Researcher: The target is a CdiI immunity protein domain-containing protein: MPMSRHFEDFLTAYCAAEEDLTDTAKILRQHPDSELAQRVRAEIDTVISDRLLTLDDARRLMSRTFRTPAEAAEWLAARRVEWFGP

The starting nanobody, numbered sequentially, is: EVQLQESGGGLVQAGGSLRLSCAASGRTSDTITVGWFRQAPGKEREFVAEIFFSYDATYYADSVKGRFTISRDNAKNTVYLQMNSLKPEDTAVYYCAAKLRGSGGRRYWGQGTQVTVSS

Modelled complex:
């Protein structure tokens, strides 16, 4: 199953290499009941566990380069903890 | 690609209001965000406000919260920045910028509009 369009747009808007990810964390923590936060929270565990963030998608959506799909998933898992807690 | 044109800048007294417009043309259907940034002489460009087109979610720099409002007209491909209670420190060139789906997060920039707030 590919990532949803909403999750892809979130990655492009808030997680691209040029973004300050502390601002992204602030947005999500300050608005945990927002539609954005709820949708990201609902999908992110599957994106991580099923390795749906491919190397090509990371470059295309975020201008980020990872060496392996596992590295991309680990990066996203660290972001999940930062945004939503353990 | 998308083309952005800002308008609505000018000279205003402190405490006054202006409304900036950002009109988009080209690949407007792929636009996922529009934001406003500003740059005063000798300073780095700084974030002001942004609207994420999913659910029209809006975000503001702390320096403008409660005074500025970003909005869009869904039908006109236009994003607005309503600026109230203007202060001399708001004086800057204001740029709008858009991100498009599939752009890797690259921003496409307008040419800017000058806002000058006199005391």
């Amino acid at each position: 199953m590919p990532m949803s369009r909403h999750f892809e747009d979130f990655l492009t808007a808030y997680c691209a290499a040029e973004e300050d990810l502390t601002d992204t964390a602030k947005i999500l923590r300050q608005h945990p009941d927002s539609e954005l936060a709820q949708r990201v929270r609902a999908e992110i565990d599957t994106v991580i566990s099923d390795r749906l963030l491919t190397l090509d998608d990371a470059r295309r959506l975020m201008s980020r380069t990872f060496r392996t799909p596992a590295e991309a998933a680990e990066w996203l898992a660290a972001r999940r903890v930062e945004w939503f807690g353990p | 690609e998308v083309q952005l044109q800002e308008s609505g800048g000018g000279l205003v007294q402190a405490g006054g209001s202006l409304r900036l417009s950002c009109a988009a043309s080209g690949r407007t259907s792929d636009t996922i965000t529009v934001g406003w940034f500003r740059q005063a002489p000798g300073k780095e460009r700084e974030f002001v406000a942004e609207i994420f087109f999913s659910y029209d979610a809006t975000y503001y720099a702390d320096s403008v919260k409660g005074r500025f409002t970003i909005s869009r007209d869904n039908a006109k491909n236009t994003v607005y920045l309503q600026m109230n209670s203007l202060k001399p420190e708001d004086t800057a060139v204001y740029y709008c910028a858009a991100k498009l789906r599939g752009s890797g997060g690259r921003r496409y920039w307008g040419q800017g509009t000058q806002v000058t707030v006199s005391s």

Modeller: All structures and binding outcomes here are computed predictions, not measurements.

Researcher: In the binder, Ile32 rests on target Asp9, Thr12 and Ala13, Tyr59 on target Tyr14, Ile27 and Leu36, and Gly104's backbone hydrogen-bonds to target Arg60 and Ser63. Do p.Ile32Phe, p.Tyr59Glu and p.Gly104Leu make a better binder?

Modeller: No, a far worse one is predicted, with no reliable pose. Added bulk or a charge beside hydrophobic residues could be responsible, but the edits cannot be separated.

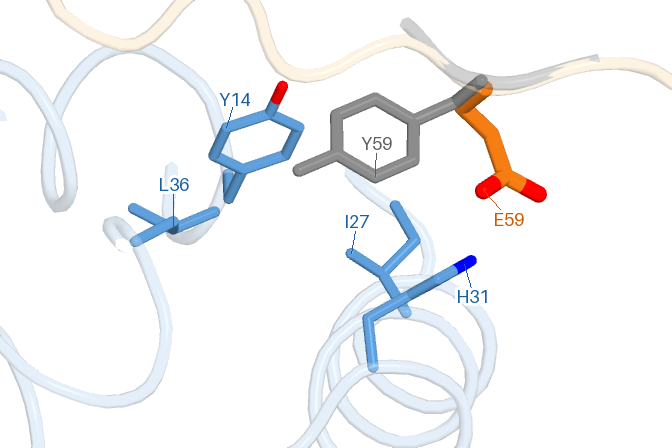
Edit p.Tyr59Glu laid onto the earlier pose, old side chain gray and new orange, with target Tyr14, Ile27 and Leu36 blue. In every panel, a dashed line is a polar contact in that particular model; some don't hold up in repeat predictions, and the text doesn't count them.

Researcher: Binder Lys99 bonds to the backbone of target Thr12 and Ala13 and pairs with Glu19; binder Gly105 grazes the target. How would you classify p.Lys99Val with p.Gly105Tyr?

Modeller: Strongly detrimental in the prediction, leaving no trustworthy pose. Valine cannot make lysine's polar contacts, and tyrosine may not fit.

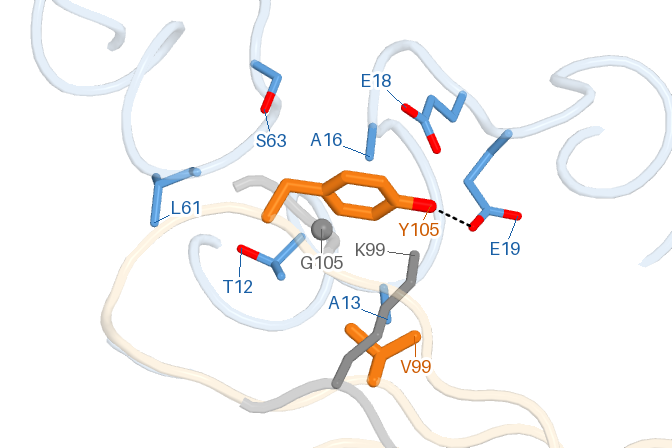
Edits p.Lys99Val and p.Gly105Tyr with target Thr12, Ala13, Glu19 and Leu61.

Researcher: Binder Ala57 has no steady contact, and Leu100 brushes target Thr12. Claim: p.Ala57Thr with p.Leu100Val beats the running best. Agree?

Modeller: Agree, predicted binding improves, and both carry forward. Thr57 reaches target Leu36 while Val100 stays marginal, so threonine's added packing is the likelier cause.

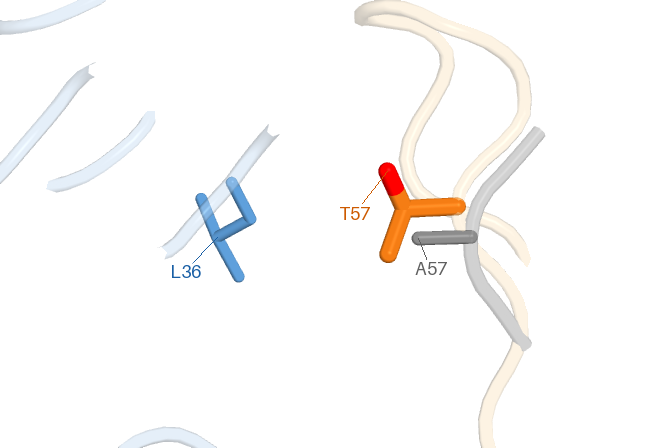
Edit p.Ala57Thr with target Leu36.

Researcher: Binder Tyr55 lies against target Glu35 and Arg39, hydrogen-bonding to the latter. Should p.Tyr55Pro, with p.Val100Ile beside target Thr12, keep, gain or lose binding?

Modeller: It is expected to lose binding. Pro55 retains only target Glu35, and Ile100 remains marginal. Losing the arginine contact probably matters.

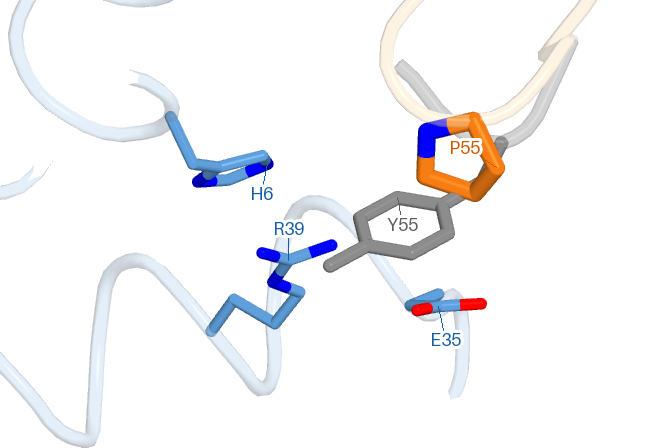
Edit p.Tyr55Pro with target His6, Glu35 and Arg39.

Researcher: Binder Arg106 hydrogen-bonds to target Ser63. Does p.Arg106Lys, with p.Tyr55Gly removing that same tyrosine ring, improve binding, or is it a liability?

Modeller: The pair is a large predicted liability. Gly55 only skims target Arg39, Lys106 has no steady partner, and the pose shifts, costing binder Lys99 and Gly104 hydrogen bonds. Either edit could contribute.

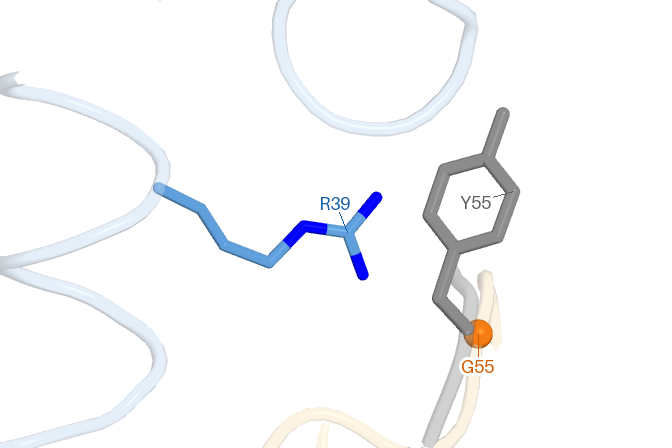
Edit p.Tyr55Gly with target Arg39, the old binder laid onto the new pose.

Researcher: Binder Phe52 nestles among target His6, Asp9, Phe10, Ala13, Tyr14 and Leu36. Does p.Phe52Leu strengthen or weaken binding?

Modeller: Neither; predicted binding stays about the same, so Phe52 remains. Leucine keeps only target Tyr14 and Leu36, but new hydrogen bonds may compensate: binder Ser54 to target His6 and Asp9, and binder Glu50 to target Tyr14.

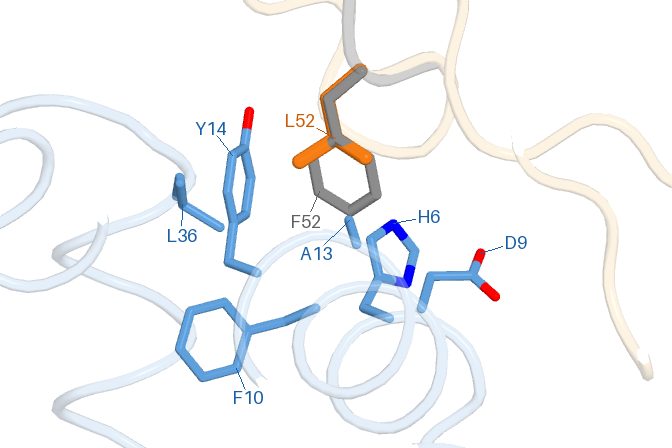
Edit p.Phe52Leu with target His6, Asp9, Tyr14 and Leu36.

Researcher: Does p.Phe52Ile, in that same pocket, make a better binder?

Modeller: No, a worse one, as modelled. Isoleucine touches only target Tyr14. Branching nearer the backbone than leucine, it may fit the pocket less well.

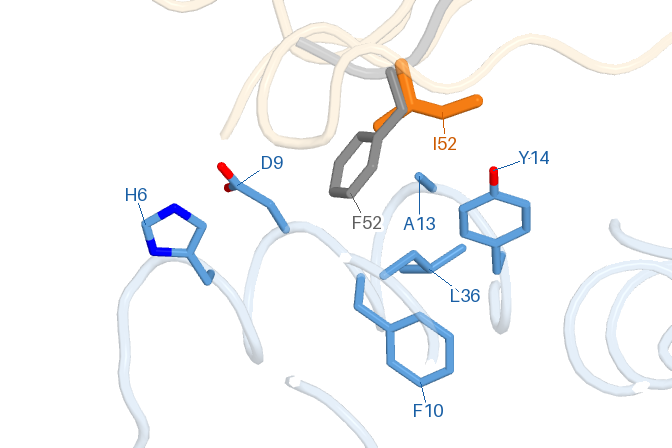
Edit p.Phe52Ile with target Ala13, Tyr14 and Leu36.

Researcher: Binder Thr31 lacks steady contacts, Phe52 fills that pocket, and Tyr59 covers target Tyr14, Ile27 and Leu36. How would you classify p.Thr31Ile, p.Phe52Tyr and p.Tyr59Thr together?

Modeller: Enhancing, by prediction; all three join the running best. Tyr52 keeps much of the packing and hydrogen-bonds to target Phe10's backbone. Thr59 retains target Ile27, and Ile31 finds no steady partner. The new bond may help, but no edit is isolated.

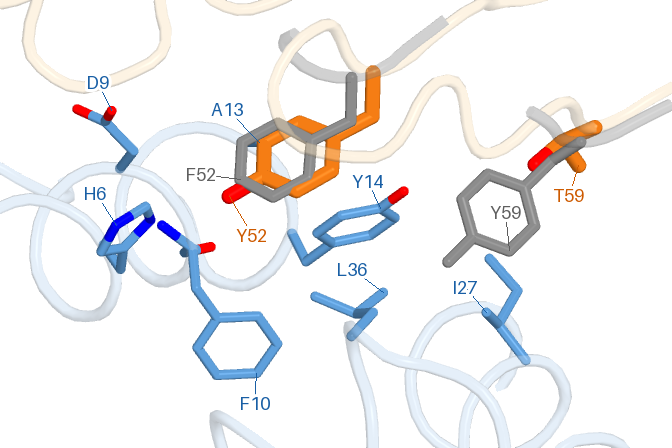
Edits p.Phe52Tyr and p.Tyr59Thr with target Phe10, Tyr14, Ile27 and Leu36.

Researcher: Binder Tyr55 now bonds to target His6 and touches Glu35, Leu36 and Arg39; binder Arg106 bonds to target Ser63. Claim: p.Tyr55Pro with p.Arg106Glu binds better. Agree?

Modeller: Disagree; it is predicted to bind worse. Pro55 loses target His6 and Arg39, while Glu106 leaves target Ser63 and grazes the like-charged Glu18. The missing hydrogen bonds plausibly contribute.

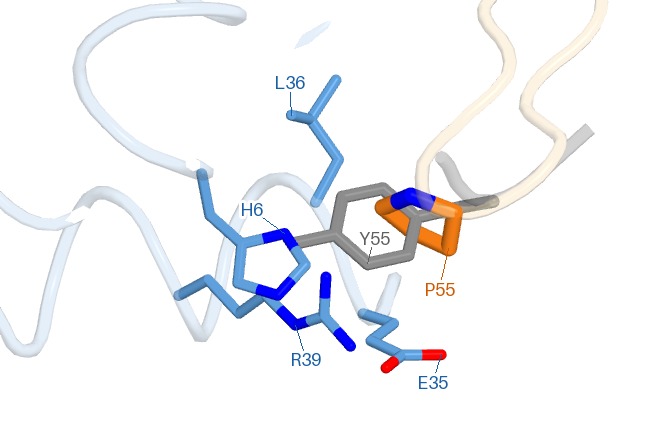
Edit p.Tyr55Pro with target His6, Glu35, Leu36 and Arg39.

Researcher: Binder Ile32 sits against target Asp9 and Thr12. Should p.Ile32Thr keep, gain or lose binding?

Modeller: A large loss is expected. Threonine keeps target Asp9 but not Thr12. This lone edit suggests that isoleucine's larger, nonpolar surface matters against the helix.

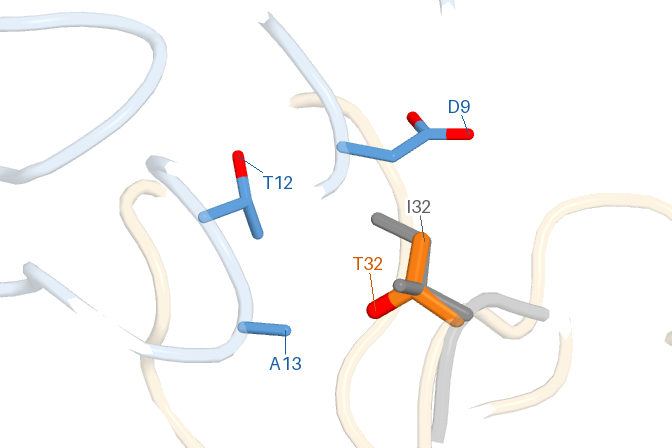
Edit p.Ile32Thr with target Asp9, Thr12 and Ala13.

Researcher: Binder Gly102 hardly reaches target Arg60. Is p.Gly102Trp an improvement or a liability?

Modeller: Neither; it is modelled as neutral and is not kept. Tryptophan merely brushes target Arg60 and Leu61, apparently finding room but little to grip.

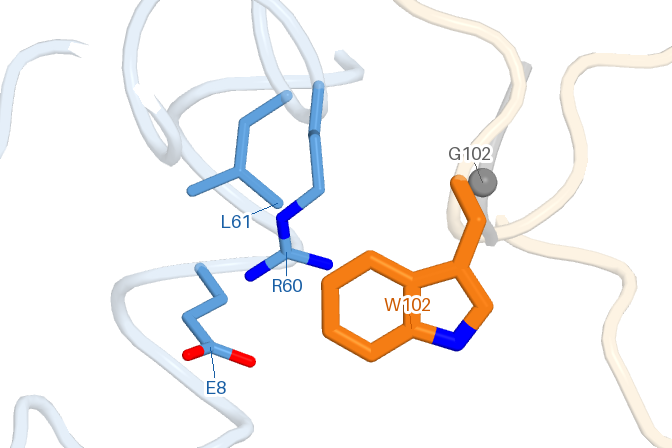
Edit p.Gly102Trp with target Glu8, Arg60 and Leu61.

Researcher: Binder Ile32 still meets target Asp9 and Thr12, and Tyr55 bonds to target His6. Do p.Ile32Met and p.Tyr55Pro strengthen or weaken binding?

Modeller: They are predicted to weaken it greatly. Met32 adds target Ala13, but Pro55 holds only target Leu36, and binder Tyr52 and Lys99 lose bonds to the target backbone. Proline is again suspect, though methionine may share responsibility.

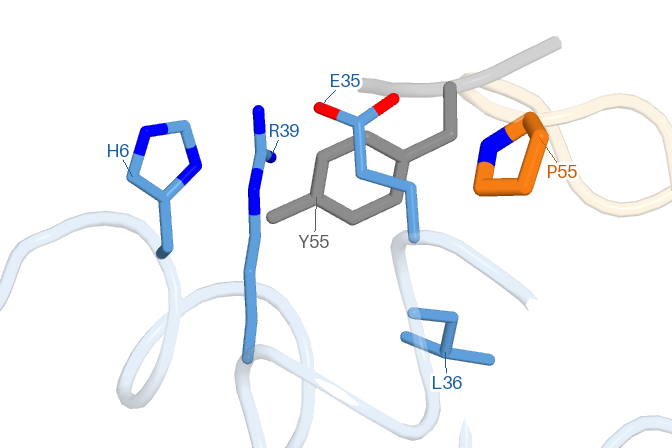
Edit p.Tyr55Pro with target His6, Glu35, Leu36 and Arg39.

Researcher: Binder Tyr52 contacts target Asp9, Ala13, Tyr14 and Leu36 and bonds to Phe10's backbone. Does p.Tyr52Leu make a better binder?

Modeller: Yes, by prediction, and it is kept. Leu52 touches just target Ala13 and Tyr14, while binder Ser54 gains hydrogen bonds to target His6 and Asp9. A smaller residue may let the loop settle. Yet leucine earlier brought those bonds and only matched phenylalanine, so the changed background, including binder Thr59, may matter.

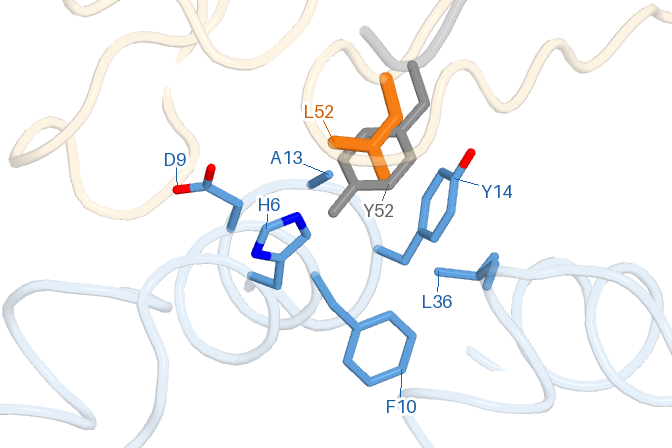
Edit p.Tyr52Leu with target His6, Asp9, Ala13 and Tyr14.

Researcher: Alongside those Ser54 bonds, binder Tyr55 now spans target His6, Phe10, Glu35, Leu36 and Arg39, and Gly104 bonds to target Arg60 and Ser63. How would you classify p.Ser54Gly, p.Tyr55Thr and p.Gly104Pro together?

Modeller: Severely detrimental, as computed. Gly54 loses steady contact, Thr55 keeps only target His6 and Glu35, and Pro104, lacking a backbone NH, trades hydrogen bonds for packing against target Leu61 and Met62. Any of these could hurt.

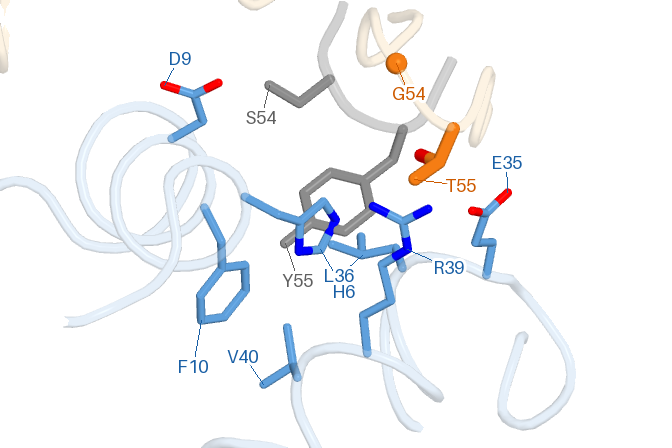
Edits p.Tyr55Thr and p.Ser54Gly with target His6, Asp9, Glu35 and Arg39.

Researcher: Binder Arg101 pairs with target Asp9 beside Arg5, with binder Ile32 and Tyr55 placed as before. Claim: p.Ile32Tyr, p.Tyr55Phe and p.Arg101Gln beat the running best. Agree?

Modeller: Disagree; predicted binding is far worse, in a different pose. Tyr32 meets target Ala13 and Glu19, Phe55 moves to target Arg5 and Asp9, and Gln101 skims target Glu18. The rearrangement obscures each edit's part.

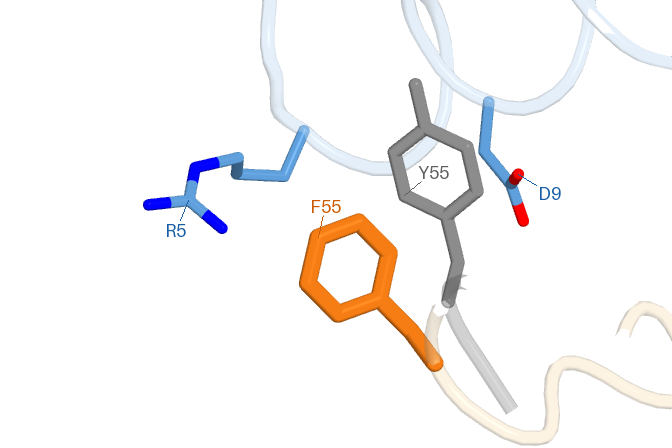
Edit p.Tyr55Phe with target Arg5 and Asp9, the old binder laid onto the new pose.

Researcher: Binder Thr59 touches target Ile27, and Arg107 forms a salt bridge with target Glu19. Should p.Thr59Val with p.Arg107His keep, gain or lose binding?

Modeller: It is expected to lose heavily. Val59 retains target Ile27, while His107 exchanges the salt bridge for a hydrogen bond to target Glu18. Losing positive charge beside this acidic loop seems the likelier cause.

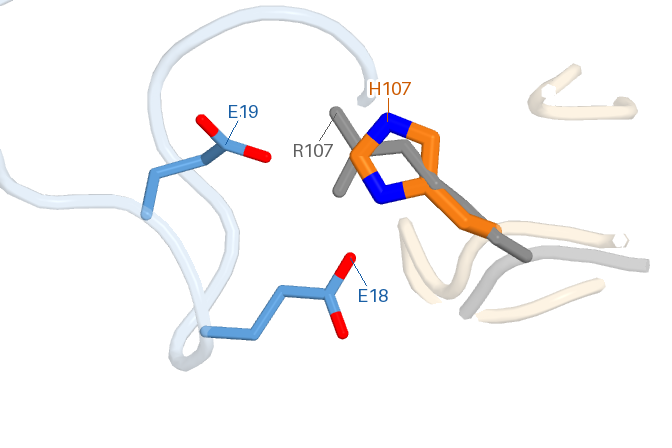
Edit p.Arg107His with target Glu18 and Glu19.

Researcher: Binder Arg101 sits by target Asp9 and Arg5. Is p.Arg101Leu an improvement or a liability?

Modeller: Neither; the prediction is neutral, and Arg101 stays. Leucine only grazes target Arg5 and Arg60. Relief from repulsion between the arginines may offset the lost salt bridge.

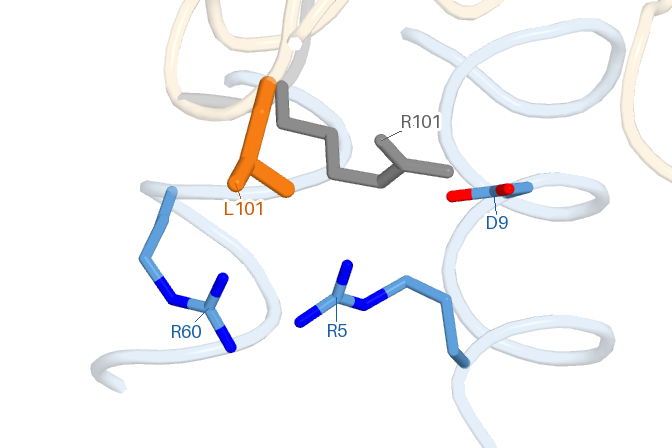
Edit p.Arg101Leu with target Arg5, Asp9 and Arg60.

Researcher: Binder Ile32 leans on target Asp9 and Thr12, and Ser54 bonds to target His6 and Asp9. Do p.Ile32Leu and p.Ser54Leu strengthen or weaken binding?

Modeller: They are predicted to weaken it sharply. Leu32 keeps the same partners, but Leu54 touches target His6 without hydrogen bonds, and binder Tyr55 loses its bond to that histidine's backbone. Disrupting this polar network probably contributes.

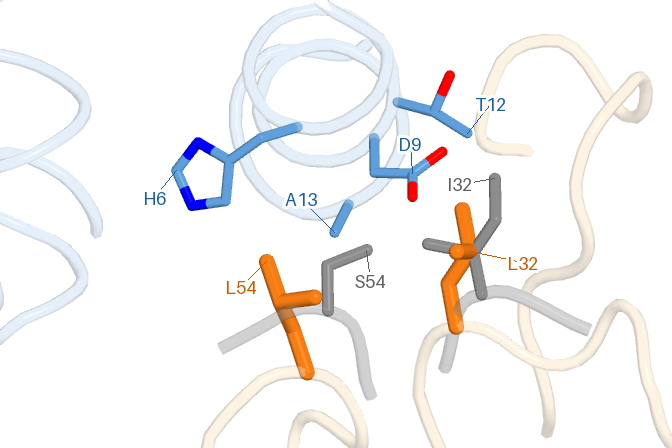
Edits p.Ser54Leu and p.Ile32Leu with target His6, Asp9 and Thr12.

Researcher: Which design is best overall?

Modeller: The one carrying p.Thr31Ile, p.Phe52Leu, p.Ala57Thr, p.Tyr59Thr and p.Leu100Val, with a confidently modelled interface and far better predicted binding than the start: EVQLQESGGGLVQAGGSLRLSCAASGRTSDIITVGWFRQAPGKEREFVAEILFSYDTTTYADSVKGRFTISRDNAKNTVYLQMNSLKPEDTAVYYCAAKVRGSGGRRYWGQGTQVTVSS

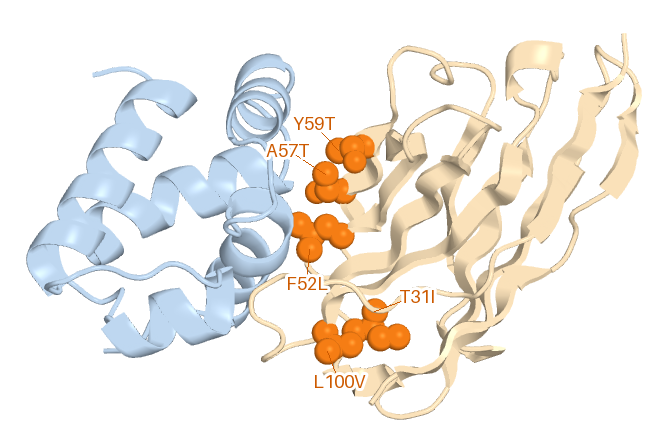
The final complex, target pale blue and binder pale orange, with side chains that differ from the start as orange spheres.

Researcher: What does this target want from a binder?

Modeller: Against its helices, the predictions favor nonpolar Ile32 and Leu52, with Ser54 and Tyr55 supplying hydrogen bonds and packing around target His6. Compact threonines at binder positions 57 and 59 meet target Leu36 and Ile27. In CDR3, they favor positive Lys99 and Arg107 facing target Glu19, and Gly104 pairing with the target backbone, although several of these preferences rest on combined edits.

Binder positions 101 and 102 appear more tolerant. The predictions disfavor threonine at 32, isoleucine at 52, and combinations that replace Tyr55, strip Ser54's hydrogen bonds or remove positive charge facing the acidic loop.